The binder covers a mostly helical surface of UPF0102 protein CLFO_22760, from Eubacteriales, together with neighbouring loop and strand residues. Aromatic and aliphatic side chains lie here among lysines and a glutamate.

Target sequence: MKKKTGHYGEQLSRKYFINKGYLILNSNYRTRLGEIDIIAQKDDTIIFVEVKTRKTMTFGLAREAVNYKKQVTLIKLAEQYIQYKKLKNMNFRFDVMEVQWNENKNQYEINHIENAF

Starting antibody Fv: VH: EVQLQESGPSLVKPSQTLSLTCSVTGDSISSVLWSWIRKFPGNKLEYMGYIPRLVNPKYHPSLKSRISITRDTSKNQYYLQLNSVTTEDTATYYCARDEDYYWGQGTSVTVSS VL: DIVLTQSPATLSVTPGDSVSLSCRASQSISDDLHWYQQKSHESPRLLIKYASESLSGIPSRFSGSGSGTDFTLSINSVETEDFGMYFCQQVQYFPPTFGGGTKLEIK

Predicted complex (target, then binder):
Amino acid sequence: MKKKTGHYGEQLSRKYFINKGYLILNSNYRTRLGEIDIIAQKDDTIIFVEVKTRKTMTFGLAREAVNYKKQVTLIKLAEQYIQYKKLKNMNFRFDVMEVQWNENKNQYEINHIENAF
Amino acid sequence: EVQLQESGPSLVKPSQTLSLTCSVTGDSISSVLWSWIRKFPGNKLEYMGYIPRLVNPKYHPSLKSRISITRDTSKNQYYLQLNSVTTEDTATYYCARDEDYYWGQGTSVTVSS
Amino acid sequence: DIVLTQSPATLSVTPGDSVSLSCRASQSISDDLHWYQQKSHESPRLLIKYASESLSGIPSRFSGSGSGTDFTLSINSVETEDFGMYFCQQVQYFPPTFGGGTKLEIK
């Protein structure tokens, strides 16, 4: 169930981005430095997404959920991806998806934070 | 051995643009995150922002409207521009390599009429 | 922004004394805190990273401890070259912020 909860949050996030007109380029892109949860593209913009799944009613801001050390790691991972795919003439952005269970509505709620860092 | 050296004017008039250069030797600017940090009179340090190799720079929120950090890999240099300066921008400016916390010698800038 | 409060502001000691410098964060930063030394007319030098990690080339008399909100830099048997300013820096949240510094001076 623990693995399924985190995996489900990423599935919901991918569906969210597809519905917004993004093309999913990669999921769980991994190097020796770590992992990027979702890489997606819309027009000339590529986004690198960190997904945070929360089970409880905890208040969370994007900055509080992704610390500076993690931000630097994600930037390095993104630059490895850009170089590997030889991407040119693109805009790059780092986003956070908060996926939280709402017990009152008995459903997950998604909070998409653009330019989180 | 990596060396960072700041250069630029020591005196800038209010409302002008402060422009500084960080020259890097012994390493390629394209390999890590590069930052600008300033030290005000009274020993207060402020992290101004950073520039990665391939993605956009990130700036301190209070400076976002008037700061620009750029790079030139052919010269192994990166740059700070701070628009519309006031006397409150008087400080010693350092460039630094974030990953291993390697700092330049600093350059003193006074903003005065 | 995360506020770091360093104390004392000034610490007067005789070479050979052992001292402790305090840094307190306005909220928990886990162990994401660095310590720097800055002597007159020099750039800051990293002494300790991530609260307690030692660095090659830094004398073993420097050590760090703490986590959460309370952090300490310890200098065992202060030497004459140790006098100067000491700063803490948090690196958990952007922007990284610095403490106001502690001046270590000869008594």

Numbering is sequential along each chain rather than by an antibody scheme. Binder residues are marked heavy-chain or light-chain, and unmarked residues belong to the target. At the outset, both antibody chains surround Y68, while CDR-H2 lies across I75, E79, I82, F92 and F94.

Binding has not been measured, and all structures and outcomes here come from computational prediction. Each variant is built on and compared with the reference, the best design so far, and its changes carry forward only if it ranks higher.

## Variant 1

In light-chain CDR-L3, V to Q at position 91 is predicted to diminish binding. Valine only grazes Y68 and K69, whereas glutamine rests against Y68. The closer contact may not repay the cost of removing a polar amide from water.

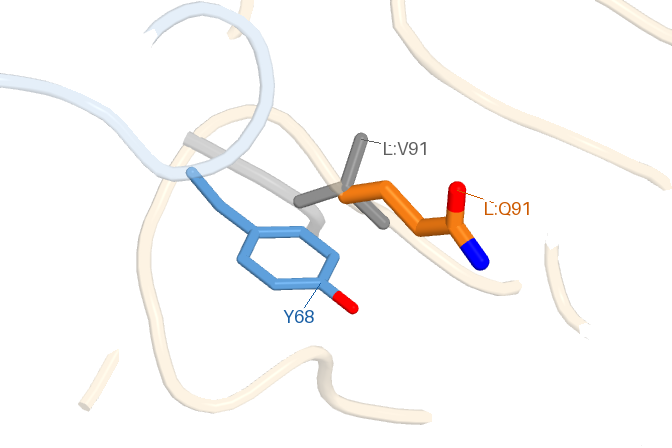
Light-chain V to Q at position 91 beside Y68, with the old side chain gray, the new orange and the target blue. Here and below, any dashes link polar atoms that lie close in one sampled model; only those that persist from model to model count as bonds in the text.

## Variant 2

Changing L to Y at position 33, in heavy-chain CDR-H1, leaves predicted affinity about the same. Leucine sits against V72, which tyrosine only brushes. Gains and losses elsewhere, including a hydrogen bond made to F117 and one lost to E79, may cancel.

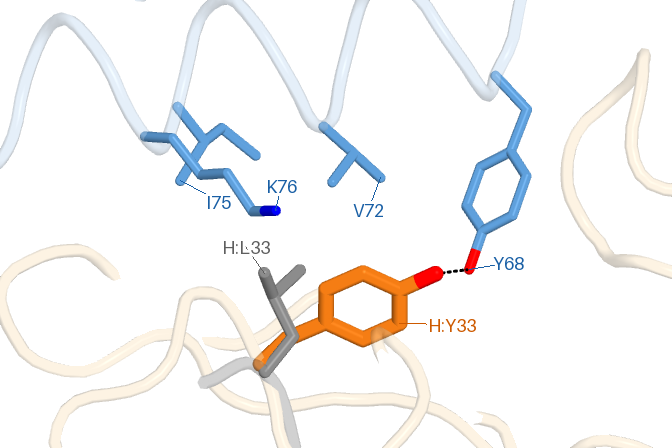
Heavy-chain L to Y at position 33, with Y68, V72, I75 and K76.

## Variant 3

Combining heavy-chain R to S at position 53 with light-chain D to F at position 32 ranks lower. In CDR-H2, serine keeps the backbone hydrogen bond to E79 but trades arginine's bond to Q83 for another to E79. In CDR-L1, phenylalanine meets N67 and K69 but removes a negative charge near that lysine. Either change could be responsible.

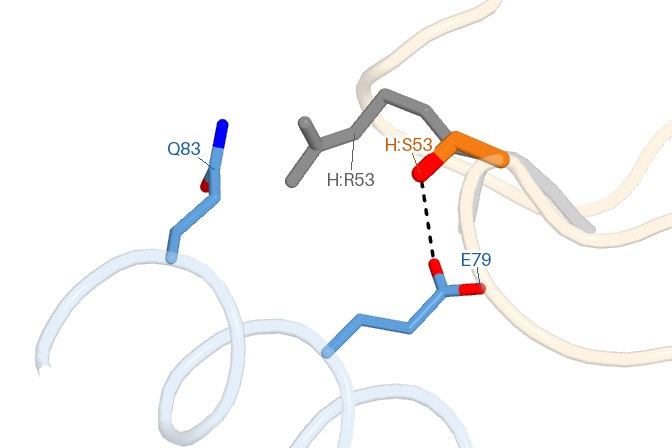
Heavy-chain R to S at position 53, with E79 and Q83.

## Variant 4

Three heavy-chain changes, N to S at position 56, K to V at position 58 and E to D at position 99, hardly move the ranking. Serine gives up a marginal contact with F92. Valine still meets F117 and aspartate retains the salt bridge to K76, which may explain the tolerance.

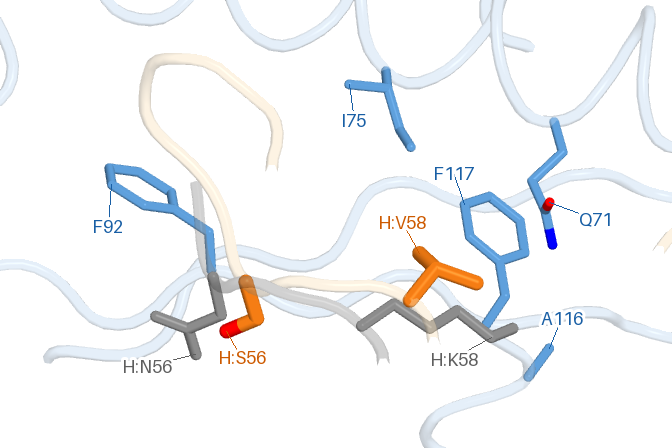
Heavy-chain N to S at position 56 and K to V at position 58, with F92 and F117.

## Variant 5

Heavy-chain V to I at position 55 and light-chain Q to H at position 92 are together expected to enhance affinity, and both enter the reference. Isoleucine keeps valine's contacts with F92 and F94 and adds packing against E79 and I82. Histidine, like glutamine, touches N67 and forms a backbone hydrogen bond with Y68. Fuller packing is a plausible cause, but the two changes are not separated.

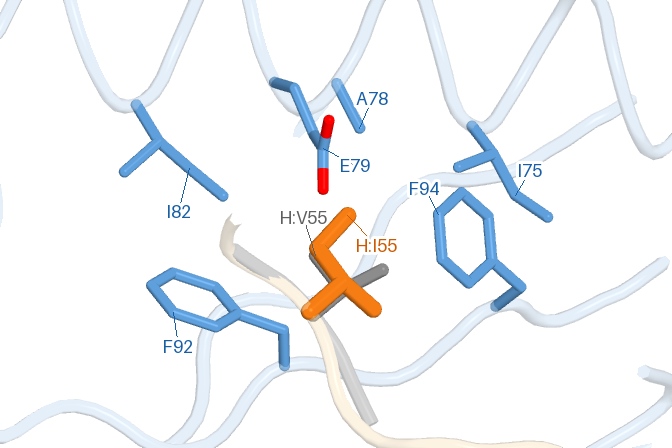
Heavy-chain V to I at position 55, with E79, I82, F92 and F94.

## Variant 6

Predicted affinity increases with light-chain P to L at position 96, giving a new reference. Both residues lie against Y68, but the larger, more flexible leucine may fit the ring better. Light-chain D32 also gains a salt bridge to K69, and light-chain Y93 replaces light-chain H92 against N67, although heavy-chain Y47 loses its hydrogen bond to Y68.

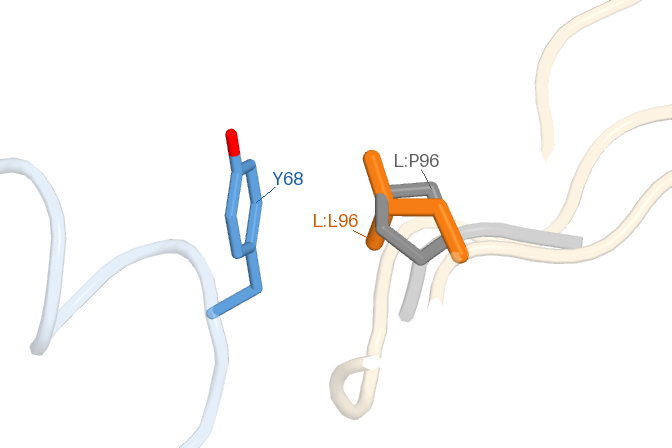
Light-chain P to L at position 96, beside Y68.

## Variant 7

Heavy-chain I to V at position 29 and D to N at position 98, with light-chain Y to L at position 93, rank level with the reference. The first site makes no lasting target contact, and asparagine preserves aspartate's hydrogen bond to Y68, suggesting that the charge is dispensable. Leucine releases V66 but stays against N67.

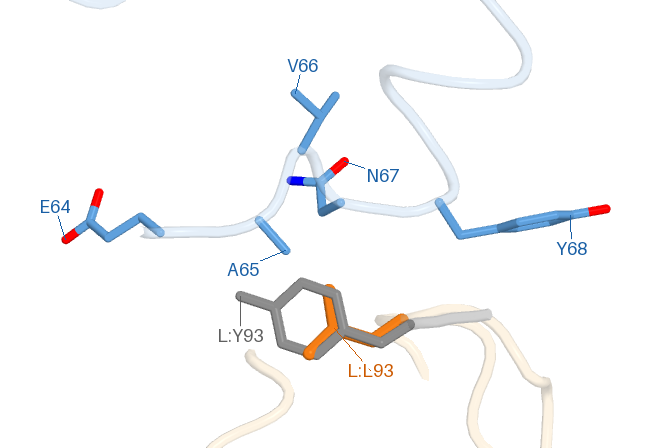
Light-chain Y to L at position 93, with V66, N67 and Y68.

## Variant 8

Heavy-chain Y to A at position 50 and D to T at position 98, plus light-chain Y to G at position 93, are predicted to diminish binding greatly. Alanine loses the ring's contacts with Y68 and I75, threonine touches Y68 without the hydrogen bond, and glycine abandons V66 and N67. The salt bridge to K69 also disappears. The penalty probably reflects accumulated losses around Y68.

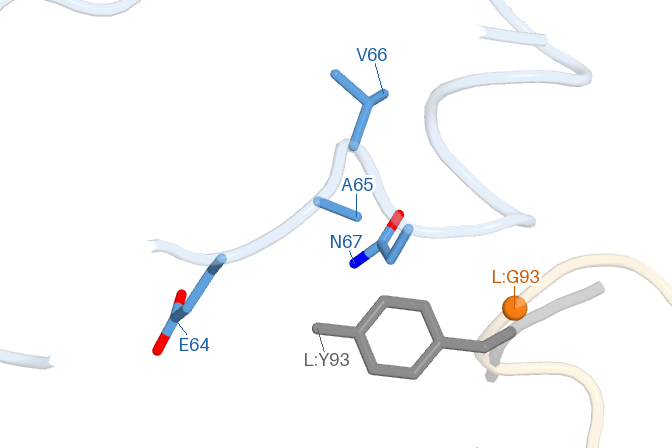
Light-chain Y to G at position 93, with A65, V66 and N67.

## Variant 9

In light-chain CDR-L2, Y to S at position 50 has little effect on predicted affinity. Tyrosine lies along K69, while the short serine makes no persistent contact, so this packing appears to contribute little.

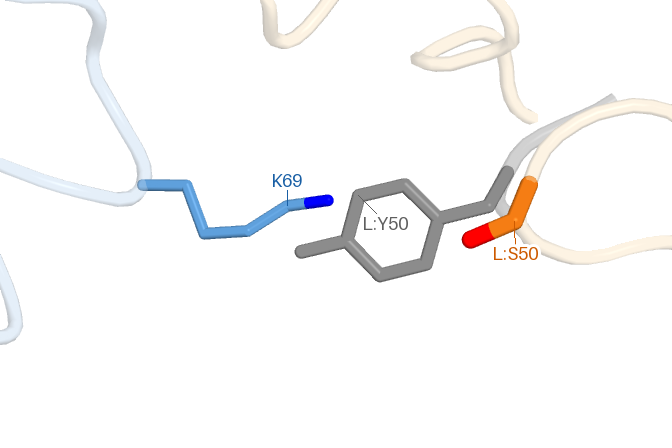
Light-chain Y to S at position 50, beside K69.

## Variant 10

The ranking holds steady with heavy-chain I to V at position 55 and light-chain H to Q at position 92, which undo variant 5. Valine exchanges packing against E79 and I82 for contact with F92 and a backbone hydrogen bond to E79. Glutamine keeps the backbone bond to Y68. The pair's earlier advantage may therefore depend on the surrounding sequence.

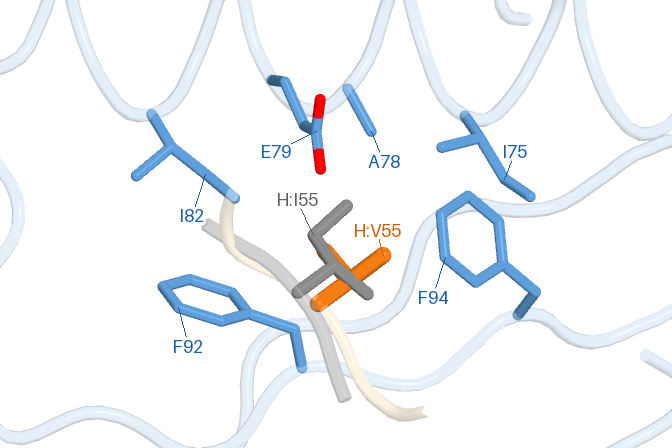
Heavy-chain I to V at position 55, with E79, I82, F92 and F94.

## Variant 11

Light-chain Y to D at position 50 is expected to leave affinity much as it is. A salt bridge replaces the ring's packing against K69. That lysine already pairs with light-chain D32, so a second carboxylate may offer little.

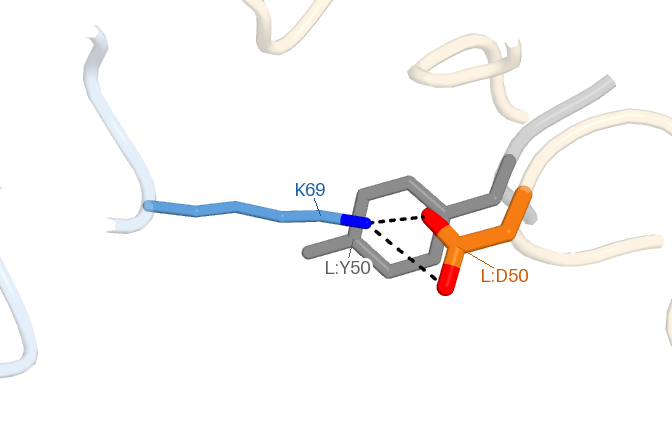
Light-chain Y to D at position 50, beside K69.

## Variant 12

With light-chain Y to W at position 50, the design ranks alongside the reference. Tryptophan leans on K69 as tyrosine does. Small, acidic and aromatic residues thus fare alike, suggesting a permissive site.

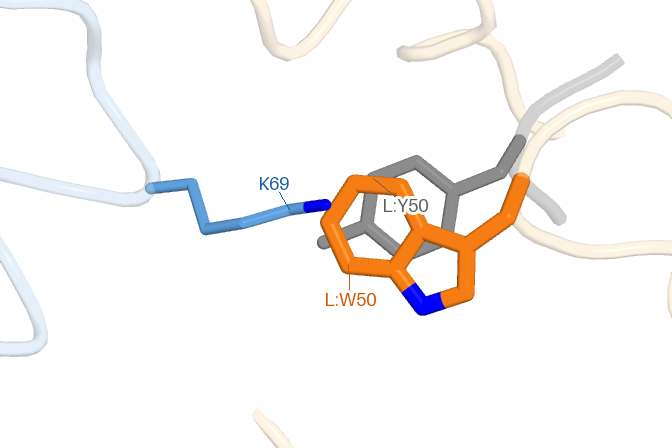
Light-chain Y to W at position 50, beside K69.

## Variant 13

Predicted affinity scarcely shifts with light-chain Y to F at position 93. Phenylalanine keeps the contacts with V66 and N67 and also reaches E64. The tyrosine hydroxyl seems unnecessary for covering this target loop.

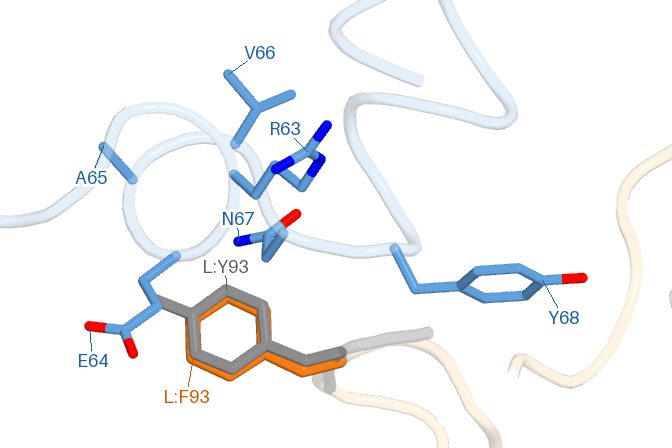
Light-chain Y to F at position 93, with E64, V66 and N67.

## Variant 14

Heavy-chain L to N at position 33 and L to N at position 54, with light-chain H to Q at position 92, are expected to reduce affinity. Heavy-chain N33 only skims V72, where leucine was seated, and heavy-chain Y50 loses contact with Y68. Heavy-chain N54 stays against E79 and I82 and adds a hydrogen bond to E79, while glutamine preserves the backbone bond to Y68. The loss of nonpolar surface may outweigh the added bond.

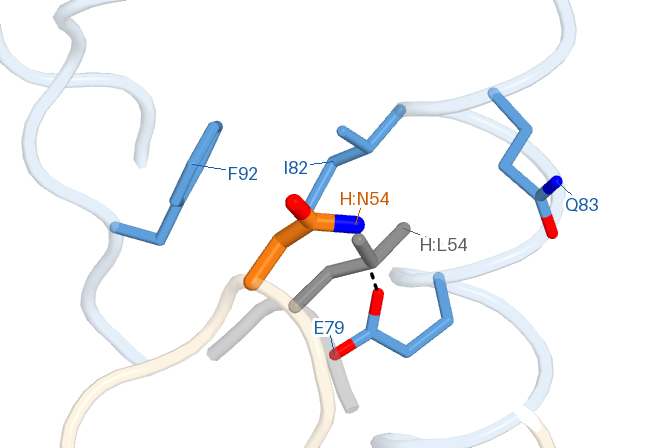
Heavy-chain L to N at position 54, with E79, I82, Q83 and F92.

## Variant 15

Heavy-chain R to I at position 53 makes no clear difference to predicted binding. The hydrogen bond to Q83 goes, apparently at little cost, while the backbone bond to E79 survives.

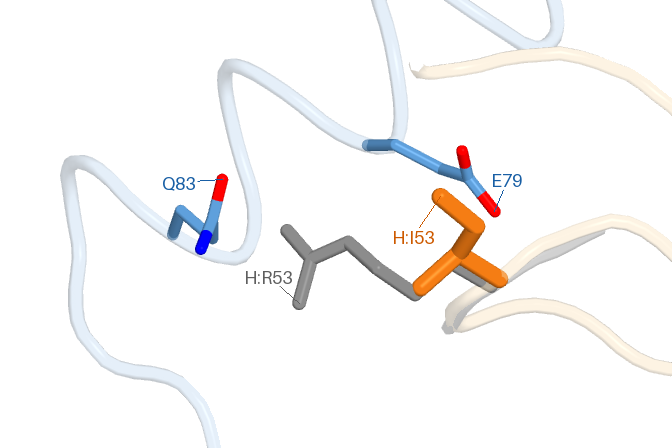
Heavy-chain R to I at position 53, with E79 and Q83.

## Variant 16

With light-chain Y to N at position 93 and L to E at position 96, predicted affinity decreases sharply. The old side chains cover V66, N67 and Y68, but the new complex is too uncertain for its contacts to be read. Burying a charge against Y68 could be costly, though this remains conjecture.

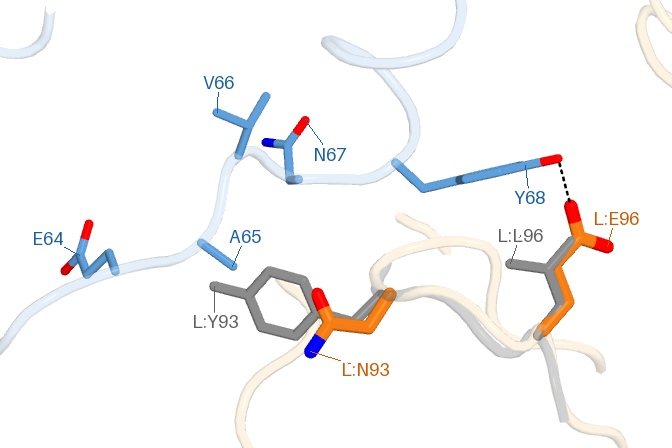
Light-chain Y to N at position 93 and L to E at position 96, with V66, N67 and Y68.

## Variant 17

Heavy-chain L to Y at position 33, R to I at position 53 and D to N at position 98 are predicted to boost binding, and all join the reference. Where leucine met V72, tyrosine now lies across I75, K76 and E79 and hydrogen-bonds to E79. Isoleucine drops the bond to Q83 but keeps the backbone bond to E79, and asparagine maintains the bond to Y68.

Each change has already appeared without benefit, in variants 2, 15 and 7 respectively. Tyrosine's new placement may explain the gain, but it seems to depend on its surroundings.

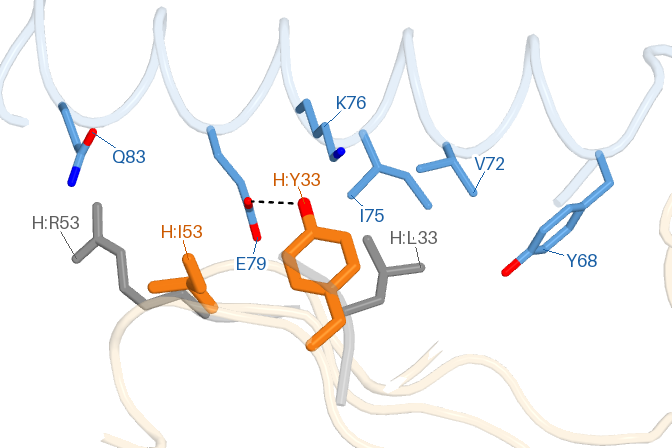
Heavy-chain L to Y at position 33 and R to I at position 53, with I75, K76, E79 and Q83.

## The resulting interface

Variant 17 is the best design overall and ranks far higher than the start. It carries the new residues Y33, I53, I55 and N98 in the heavy chain, and H92 and L96 in the light chain.

Final sequences: VH: EVQLQESGPSLVKPSQTLSLTCSVTGDSISSVYWSWIRKFPGNKLEYMGYIPILINPKYHPSLKSRISITRDTSKNQYYLQLNSVTTEDTATYYCARNEDYYWGQGTSVTVSS VL: DIVLTQSPATLSVTPGDSVSLSCRASQSISDDLHWYQQKSHESPRLLIKYASESLSGIPSRFSGSGSGTDFTLSINSVETEDFGMYFCQQVHYFPLTFGGGTKLEIK

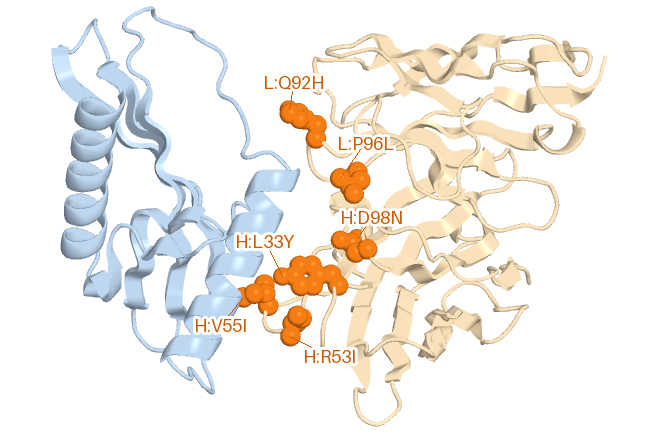
The final complex, with the target pale blue, the binder pale orange and side chains that differ from the start as orange spheres.

The predictions favor a binder that encloses Y68 with aromatic and aliphatic side chains, here heavy-chain Y50 and light-chain F94 and L96. Hydrogen bonds to Y68 come from aspartate or asparagine at heavy-chain position 98 and from the backbone at light-chain position 92. Nearby, light-chain D32 pairs with K69, and a ring or leucine at light-chain position 93 covers N67.

Around E79, the favored arrangement combines backbone hydrogen bonds from heavy-chain positions 53 to 55 with nonpolar side chains at the latter two, facing I82, F92 and F94. In the final setting, heavy-chain Y33 adds both packing and a hydrogen bond.

Light-chain position 50 tolerates varied chemistry, and heavy-chain position 53 accepts arginine or isoleucine. The predictions argue against stripping large side chains from around Y68, and against polar replacements at light-chain positions 91 and 96 or heavy-chain positions 33 and 54, although only the change at light-chain position 91 is seen in isolation.